# Nanobody substitutions against a Planctomycetota MerR protein

The target is the putative transcriptional regulator MerR from Planctomycetota.

Target sequence: MTPPTDDLTLDELCQDATRLLQKHGLLDAQTDGRVSDAPDARTVRYYTTMGLVDRPRIVDREARYGWRQVLQVLTIKALQHQGRPLLQIQKLLYGRSEAELESVLRGVTERPQQRRPAVKTVTVREVVLEPGLRLLVEDGFAASDADSLVARFRAAVAALSASNGGSPS

Starting nanobody, numbered sequentially along the chain: EVQLVESGGGLVQPGGSLRLSCTASGMKRYNSDMGWYRQAPGNQRELAATIDTLRFADYADSVKGRFTISRDKNTVYLQMNSLKPEDTAVYYCHLELFLSLTRSEDYWGQGTQVTVSS

In silico complex, binder last:
């Protein structure tokens, strides 16, 4: 079975990558009101020089690109969209297979399955020490080193007294 | 010339499953959306599911959770589980082949009948 995308020109590669990036919201055009980060021929040639995108095949003195190069451009742009610098992207993508590139790209573009954030909850007792000062103690608390705890409590009280003398405006 | 060949339809009882397949031949470019539309008698053709070249899928609300679309290059599959009588329709394979950022071509299969009935 002949792969249908082995004969892309550089311009066609840029168009295919741009369309897929636009479809998946991976271009930062809204940041400055321009579509300035879409992959163009200059950018793809730069990635090729850096070894981030495979060199094209030469057919009848013309450069021809395939699906792997499309995936490479997509993955670079997706990681840049996450805010990763190009040097970090080089390290992440070095030596990766097509399947690995697809996995990276999918991890960036898929909306995470809605999961509840990990919310830690504790039951506390509130001890009123004086008006305006309360101690929150987790249920089941037992000090493992009472002397250390008392020393830390004294330090905290001293810090609060110093802060009160200078803080409230 | 692009051609779409569909298979996998048939008659099934409610709660049953079917798997449709569609192969596109003659494609010169890979960047495309493939999917399935369906048309019940007397109704307009409606989208059931689509999947792009990167295998990201989208579904009509009426089939979410019951249908799963998948794709291997130029072949698309629709796994239809928990079928209901209202799923009875002719299912058409669809290919939107992107030729440039502003141009695309649409291709349709011949349709395959799915009937969900006791």
């Amino acid at each position: 079975m002949t792969p249908p995308t082995d004969d892309l020109t550089l311009d066609e590669l840029c168009q295919d990558a741009t369309r897929l990036l636009q479809k998946h919201g991976l271009l930062d055009a809204q940041t400055d009101g321009r579509v300035s980060d879409a992959p163009d021929a200059r950018t793809v040639r730069y990635y090729t020089t850096m070894g981030l995108v495979d060199r094209p095949r030469i057919v009848d003195r013309e450069a021809r690109y395939g699906w792997r190069q499309v995936l490479q451009v997509l993955t670079i742009k997706a990681l840049q969209h996450q805010g990763r610098p190009l040097l970090q992207i080089q390290k992440l993508l070095y030596g990766r297979s097509e399947a690995e590139l697809e996995s990276v790209l999918r991890g960036v573009t898929e909306r995470p399955q809605q999961r509840r954030p990990a919310v830690k909850t504790v039951t506390v007792r509130e001890v009123v020490l004086e008006p305006g000062l309360r101690l929150l103690v987790e249920d089941g608390f037992a000090a493992s080193d009472a002397d250390s705890l008392v020393a830390r409590f004294r330090a905290a009280v001293a810090a609060l007294s110093a802060s009160n003398g200078g803080s409230p405006s | 010339e692009v051609q779409l060949v569909e298979s996998g339809g048939g008659l099934v009882q409610p709660g049953g499953s079917l798997r449709l397949s569609c192969t596109a031949s003659g494609m010169k470019r890979y960047n495309s959306d493939m999917g399935w539309y369906r048309q019940a008698p007397g109704n307009q053709r409606e989208l059931a599911a689509t999947i792009d070249t990167l295998r990201f899928a989208d579904y009509a609300d009426s089939v979410k959770g019951r249908f799963t679309i998948s794709r291997d290059k130029n072949t698309v599959y629709l796994q239809m589980n928990s079928l209901k009588p209202e799923d009875t329709a002719v299912y058409y394979c669809h290919l939107e082949l992107f030729l440039s950022l502003t141009r695309s071509e649409d291709y349709w299969g011949q349709g395959t009948q799915v009937t969900v009935s006791s």

All structures and binding effects described here are predicted, and none is measured.

1. For the R29D and S100Q variant, predicted affinity falls far below that of the starting nanobody, which remains the template. In CDR1, R29 rests against target E12 and forms a salt bridge with target D16, while S100 in CDR3 only grazes target Q15. The variant cannot be placed reliably, but an aspartate facing these acidic residues is plausibly repelled.

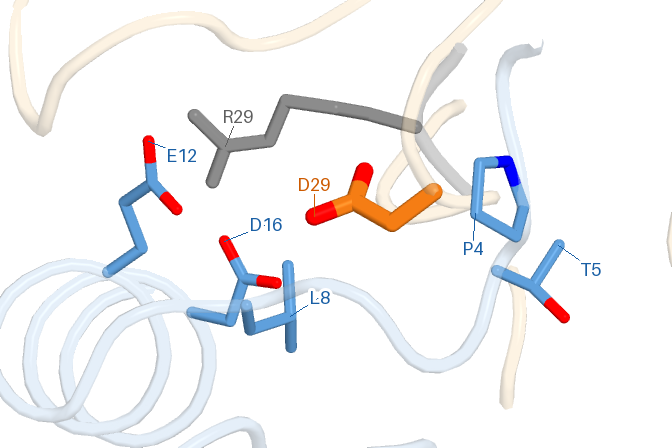
R29D is shown with the old side chain in gray, the new one in orange and target residues, including E12 and D16, in blue. In every panel, a dashed line is a polar contact in that particular model; the text goes by what most predictions agree on, which may be fewer bonds.

2. If R29G and F56W go ahead, the template is expected to remain the better binder. Glycine cannot form the salt bridge to target D16, and tryptophan enlarges a CDR2 ring that lies against target H24, R106, T109 and E110. Either could be responsible, and the new contacts are uncertain.

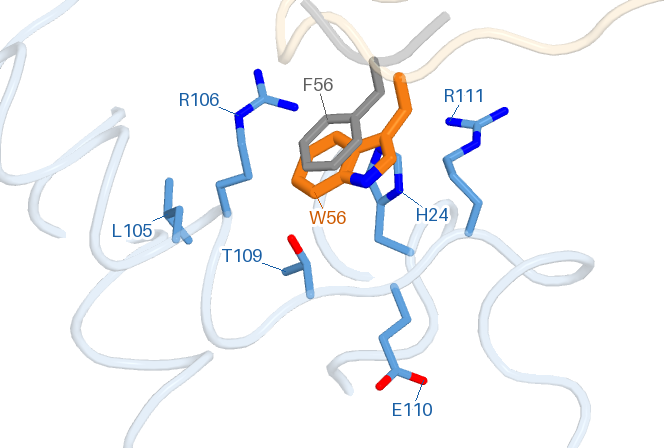
F56W is shown with target H24, R106, T109 and E110.

3. With the template as the baseline, Y30A and L54V greatly lower predicted affinity. Y30 in CDR1 contacts target P4 and W67, and L54 in CDR2 reaches the hydrophobic patch of target L20, W67 and L74. No dependable complex emerges, but both side chains shrink, which suggests a loss of nonpolar packing.

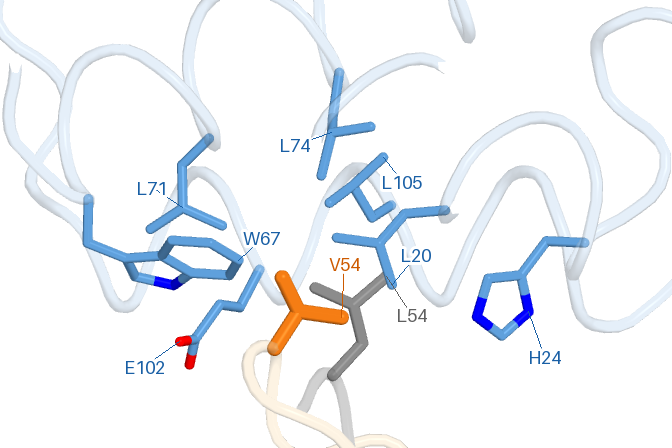
L54V is shown with target L20, W67 and L74.

4. For the D52N and F98Y variant, computed affinity declines. In CDR2, the neutral N52 keeps the hydrogen bond to target H24 but loses the packing and salt bridge with target K23. In CDR3, Y98 lies against target R19 as phenylalanine does. The binder shifts, and its S100 and L101 gain backbone hydrogen bonds to R19, which apparently do not make up for the missing charge pair.

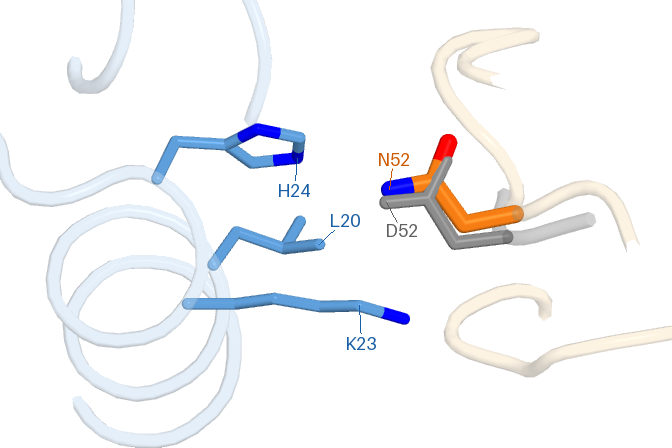
D52N is shown with target L20, K23 and H24.

5. If R29L and L54I are introduced, the template is predicted to bind better than the variant. Leucine at 29 offers target D16 no charge, and isoleucine at 54 branches nearer the backbone, which may fit less well against target L20 and L74. Both explanations are tentative because the binding geometry is unresolved.

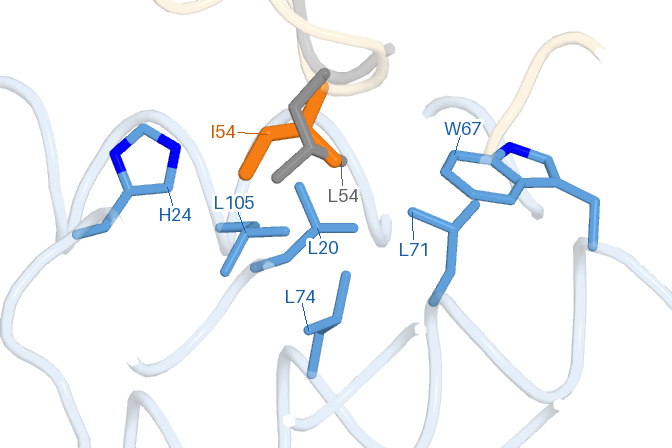
L54I is shown with target L20, W67 and L74.

6. Relative to the template, N31R and S100R sharply lower modelled affinity. N31 in CDR1 sits against target D16 and hydrogen-bonds to it, whereas S100 hardly engages the target. The variant has no trustworthy placement, but arginine may be too long for position 31 despite its complementary charge.

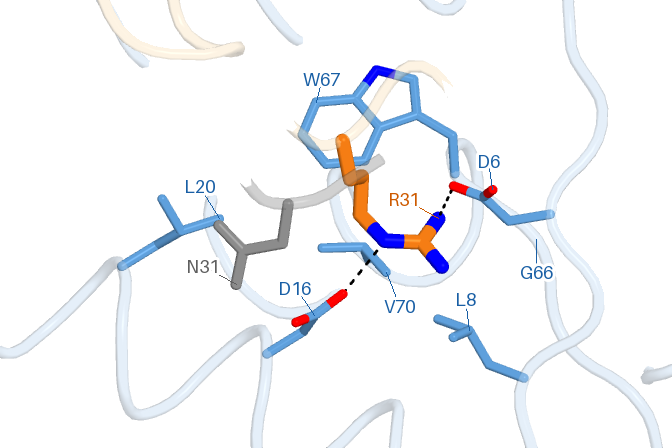
N31R is shown with target D16, L20 and W67.

7. For the T53V and F98Y variant, predicted affinity improves, and it becomes the template. In CDR2, T53 contacts target W67, while V53 also reaches target L20. Exchanging a hydroxyl for a methyl preserves the shape and probably suits this nonpolar surface. Y98 keeps the ring contact with target R19, and its share of the gain cannot be separated.

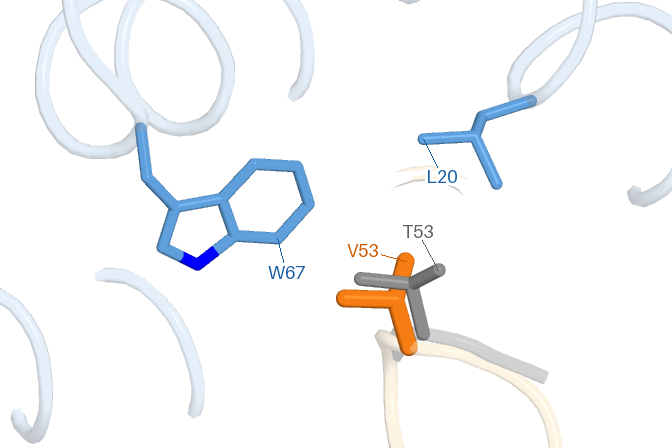
T53V is shown with target L20 and W67.

8. If K28R, F56Y and L101Q go ahead, the template is expected to stay the stronger binder. K28 in CDR1 only brushes target T5, whereas R28 hydrogen-bonds to the backbone of target D7 and pairs with target E12. Y56 adds a hydrogen bond to target T109. In CDR3, however, Q101 merely skims target Q15, T18 and R19, where leucine fits closely, and that loss may outweigh the new polar contacts.

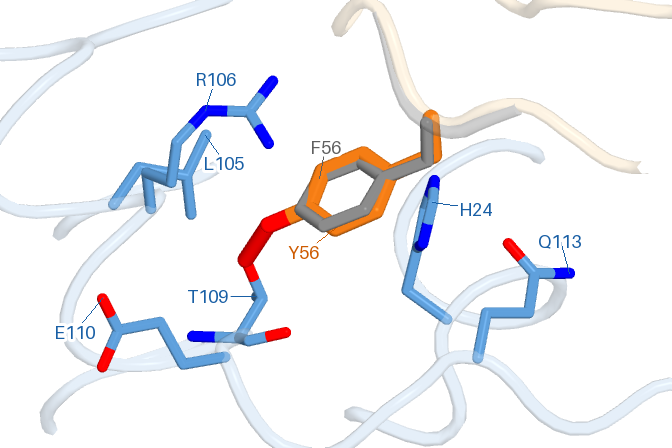
F56Y is shown with target H24, R106 and T109, with the old binder laid onto the new pose.

9. Against the template, L54V and L101I greatly reduce computed affinity. V54 retains target W67 and L105 but loses L20, L74 and the backbone hydrogen bond to target R106. I101 keeps target Q15 and T18 but trades packing against R19 for a backbone hydrogen bond. Leucine's reach and shape seem to matter at one or both sites.

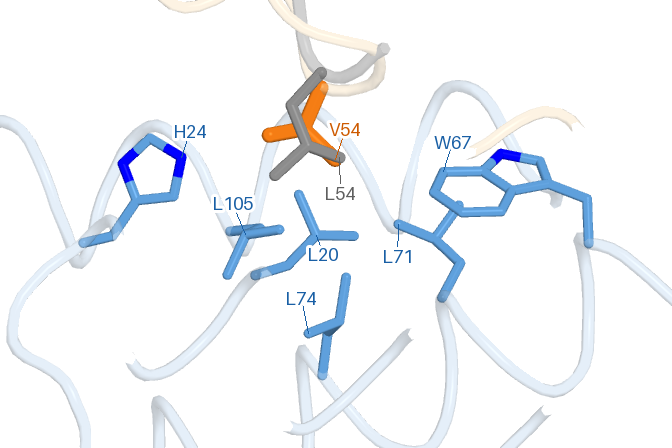
L54V is shown with target L20, W67, L74 and L105.

10. For the V53F and F56Y variant, modelled affinity drops steeply. F53 keeps target W67 but loses L20, suggesting that a ring cannot settle where valine does. Y56 hydrogen-bonds to target T109 and reaches R111 and P112. Binder T50, L54 and A57 also gain contacts, so a broader interface need not be a more favorable one.

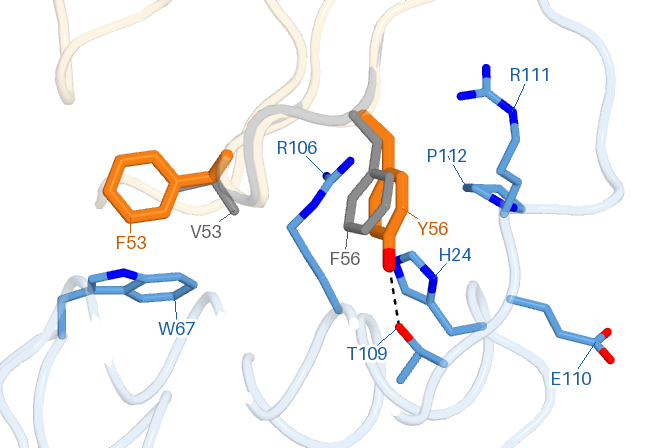
V53F and F56Y are shown with target H24, W67 and T109, with the old binder laid onto the new pose.

11. If K28N and R55G go ahead, the template is predicted to be outperformed, so this variant replaces it. Where lysine only grazes target T5, N28 hydrogen-bonds to the backbone of target D7 through both main chain and side chain. Binder M27 gains contacts with target P4 and T5, and binder V5 with target M1. In CDR2, G55 gives up a salt bridge to target E102. A closer fit to the target's N-terminal loop may explain the gain, though glycine's flexibility could also contribute.

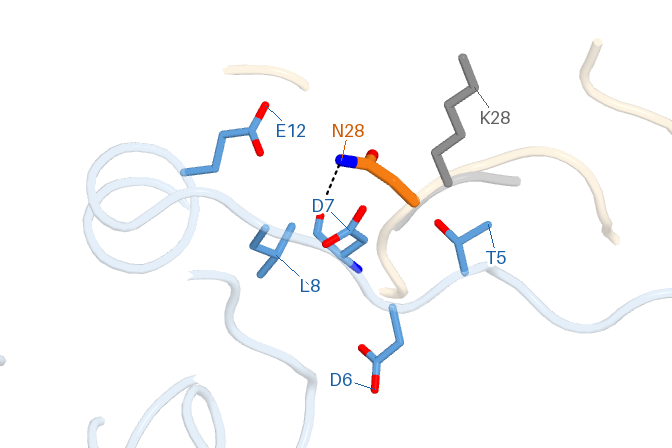
K28N is shown with target T5, D7 and L8.

12. With the new template as the baseline, R29V and Y98F lower predicted affinity by a wide margin. R29 lies against target L8 and E12 and forms salt bridges with E12 and D16, which valine cannot reproduce. F98 lacks the hydroxyl available to hydrogen-bond with target R19. The variant's position is uncertain, but the result matches the earlier declines when R29 is replaced.

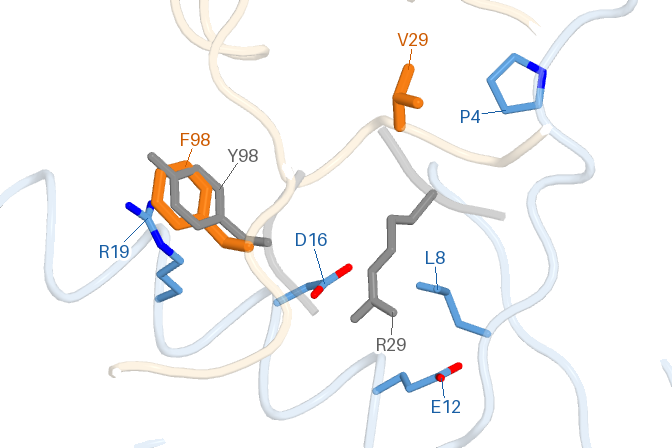
R29V and Y98F are shown with target E12, D16 and R19, with the variant laid onto the template's pose.

13. For the N28H and S100Y variant, computed affinity declines sharply. H28 loses the hydrogen bonds to target D7 and only brushes T5 and L8, while binder V5, M27 and R29 also lose contacts with that end of the target. Y100 and binder L101 gain backbone hydrogen bonds to target R19, apparently too little to compensate.

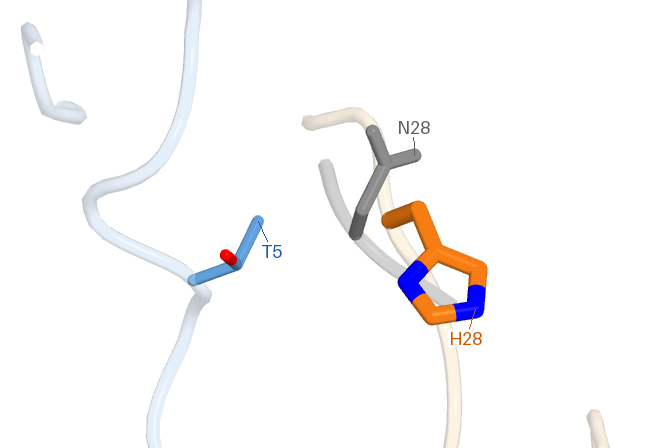
N28H is shown with target T5, with the old binder laid onto the new pose.

14. If V53Y and L101Y are introduced, the template is expected to be the better binder by far. V53 fits against target L20 and W67, and L101 against target Q15, T18 and R19. Bulky tyrosines may crowd these sites, although there is no reliable structure to confirm it.

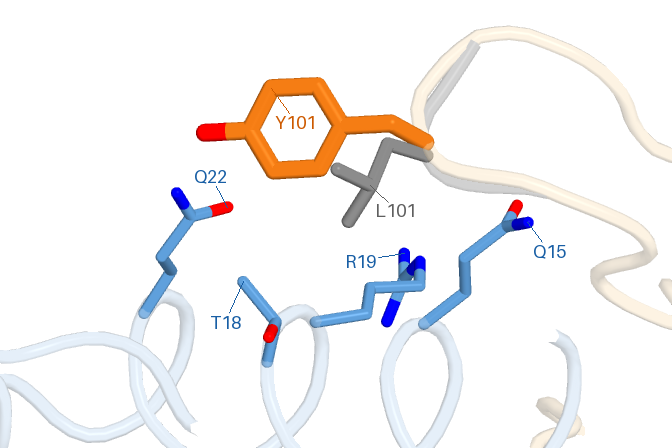
L101Y is shown with target Q15, T18 and R19, with the variant laid onto the template's pose.

15. Relative to the template, F56L, Y98F and D106N raise predicted affinity, and all are carried forward. L56 keeps target H24 and exchanges T109 and E110 for K23, while binder L54 also gains H24. F98 stays against target R19 without the hydrogen bond, and binder position 106 in CDR3 makes no lasting contact before or after. Binder V5 and M27 lose their contacts with the target's N-terminus. Better packing around K23 and H24 is possible, but the contacts do not clearly explain the gain.

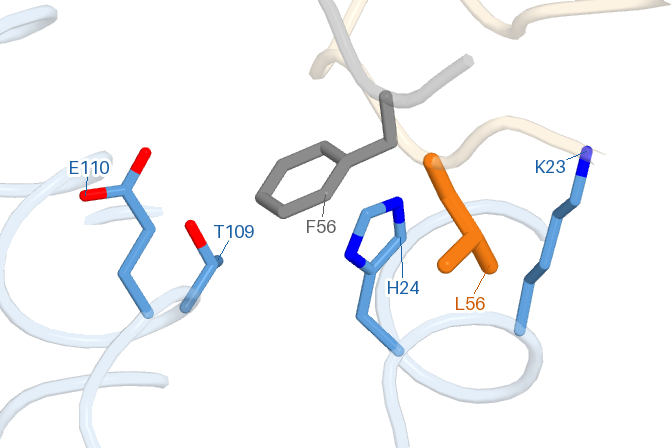
F56L is shown with target K23, H24, T109 and E110.

16. For the Y30K and N31R variant, modelled affinity falls far below the template's. Y30 lies against target W67, and N31 hydrogen-bonds to target D16 and R19 while touching L20. The new arrangement is unresolved, but long cationic side chains probably substitute poorly for a ring and a compact amide, especially beside the positive R19.

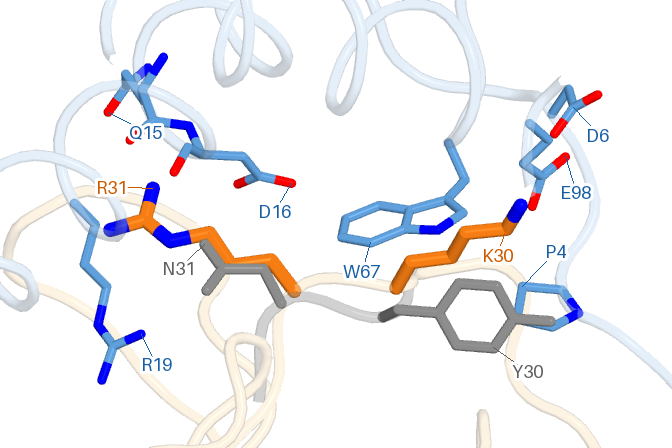
Y30K and N31R are shown with target D16, R19 and W67, with the variant laid onto the template's pose.

17. If D52S and S100R go ahead, the template is predicted to remain much the stronger binder. S52 still touches target K23 and hydrogen-bonds to H24, but the salt bridge disappears. R100 reaches target E12, while binder L101 loses its packing against target T18 and R19. These losses plausibly outweigh the new contacts of binder M27 and Y30 with the target's N-terminal loop.

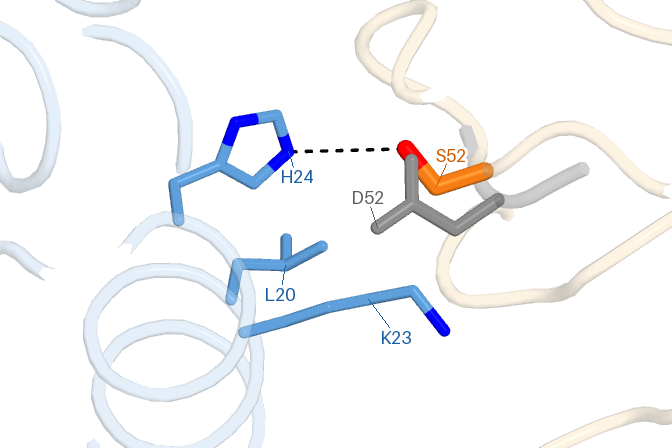
D52S is shown with target L20, K23 and H24.

The best design overall is variant 15, which carries K28N, T53V, R55G, F56L and D106N, with position 98 back at phenylalanine. It is predicted to bind far better than the starting nanobody, and its interface is modelled with confidence.

Final sequence: EVQLVESGGGLVQPGGSLRLSCTASGMNRYNSDMGWYRQAPGNQRELAATIDVLGLADYADSVKGRFTISRDKNTVYLQMNSLKPEDTAVYYCHLELFLSLTRSENYWGQGTQVTVSS

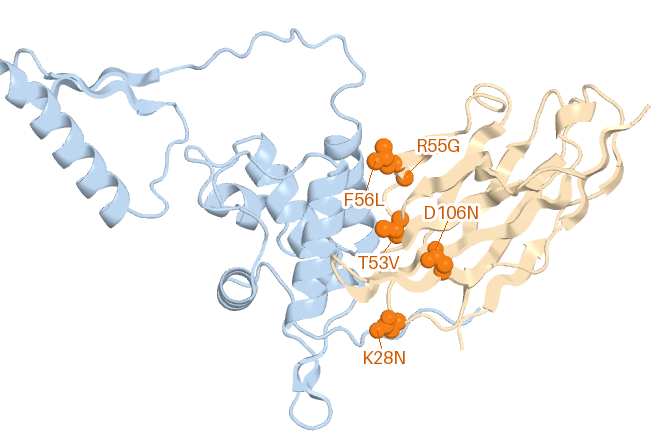
The final complex is shown with the target in pale blue, the binder in pale orange and side chains that differ from the start as orange spheres.

The predictions favor a binder that complements the charges along the target helix running through D16, R19 and K23. Binder R29 pairs with target D16, a compact N31 hydrogen-bonds to D16 and R19, and the acidic D52 pairs with K23. Binder D33, which is never varied, forms salt bridges with R19 and K23.

They also favor nonpolar side chains of matching size. On the binder, that means an aromatic Y30 against target W67, a small V53 against target L20 and W67, L54 extending to target L74 and L105, and L101 along target Q15, T18 and R19. Asparagine at binder position 28 and leucine at 56 accompany gains, and either phenylalanine or tyrosine appears workable at 98.

Because the substitutions come in groups, each preference is an inference. The predictions argue against removing the binder's charge at 29 or 52, placing rings at 53, replacing leucine at 54 or 101, and putting long cationic residues at 30 and 31. Enlarging position 56 or 100 also accompanies declines, and extra hydrogen bonds do not appear to rescue a variant that loses its central packing or charge pairs.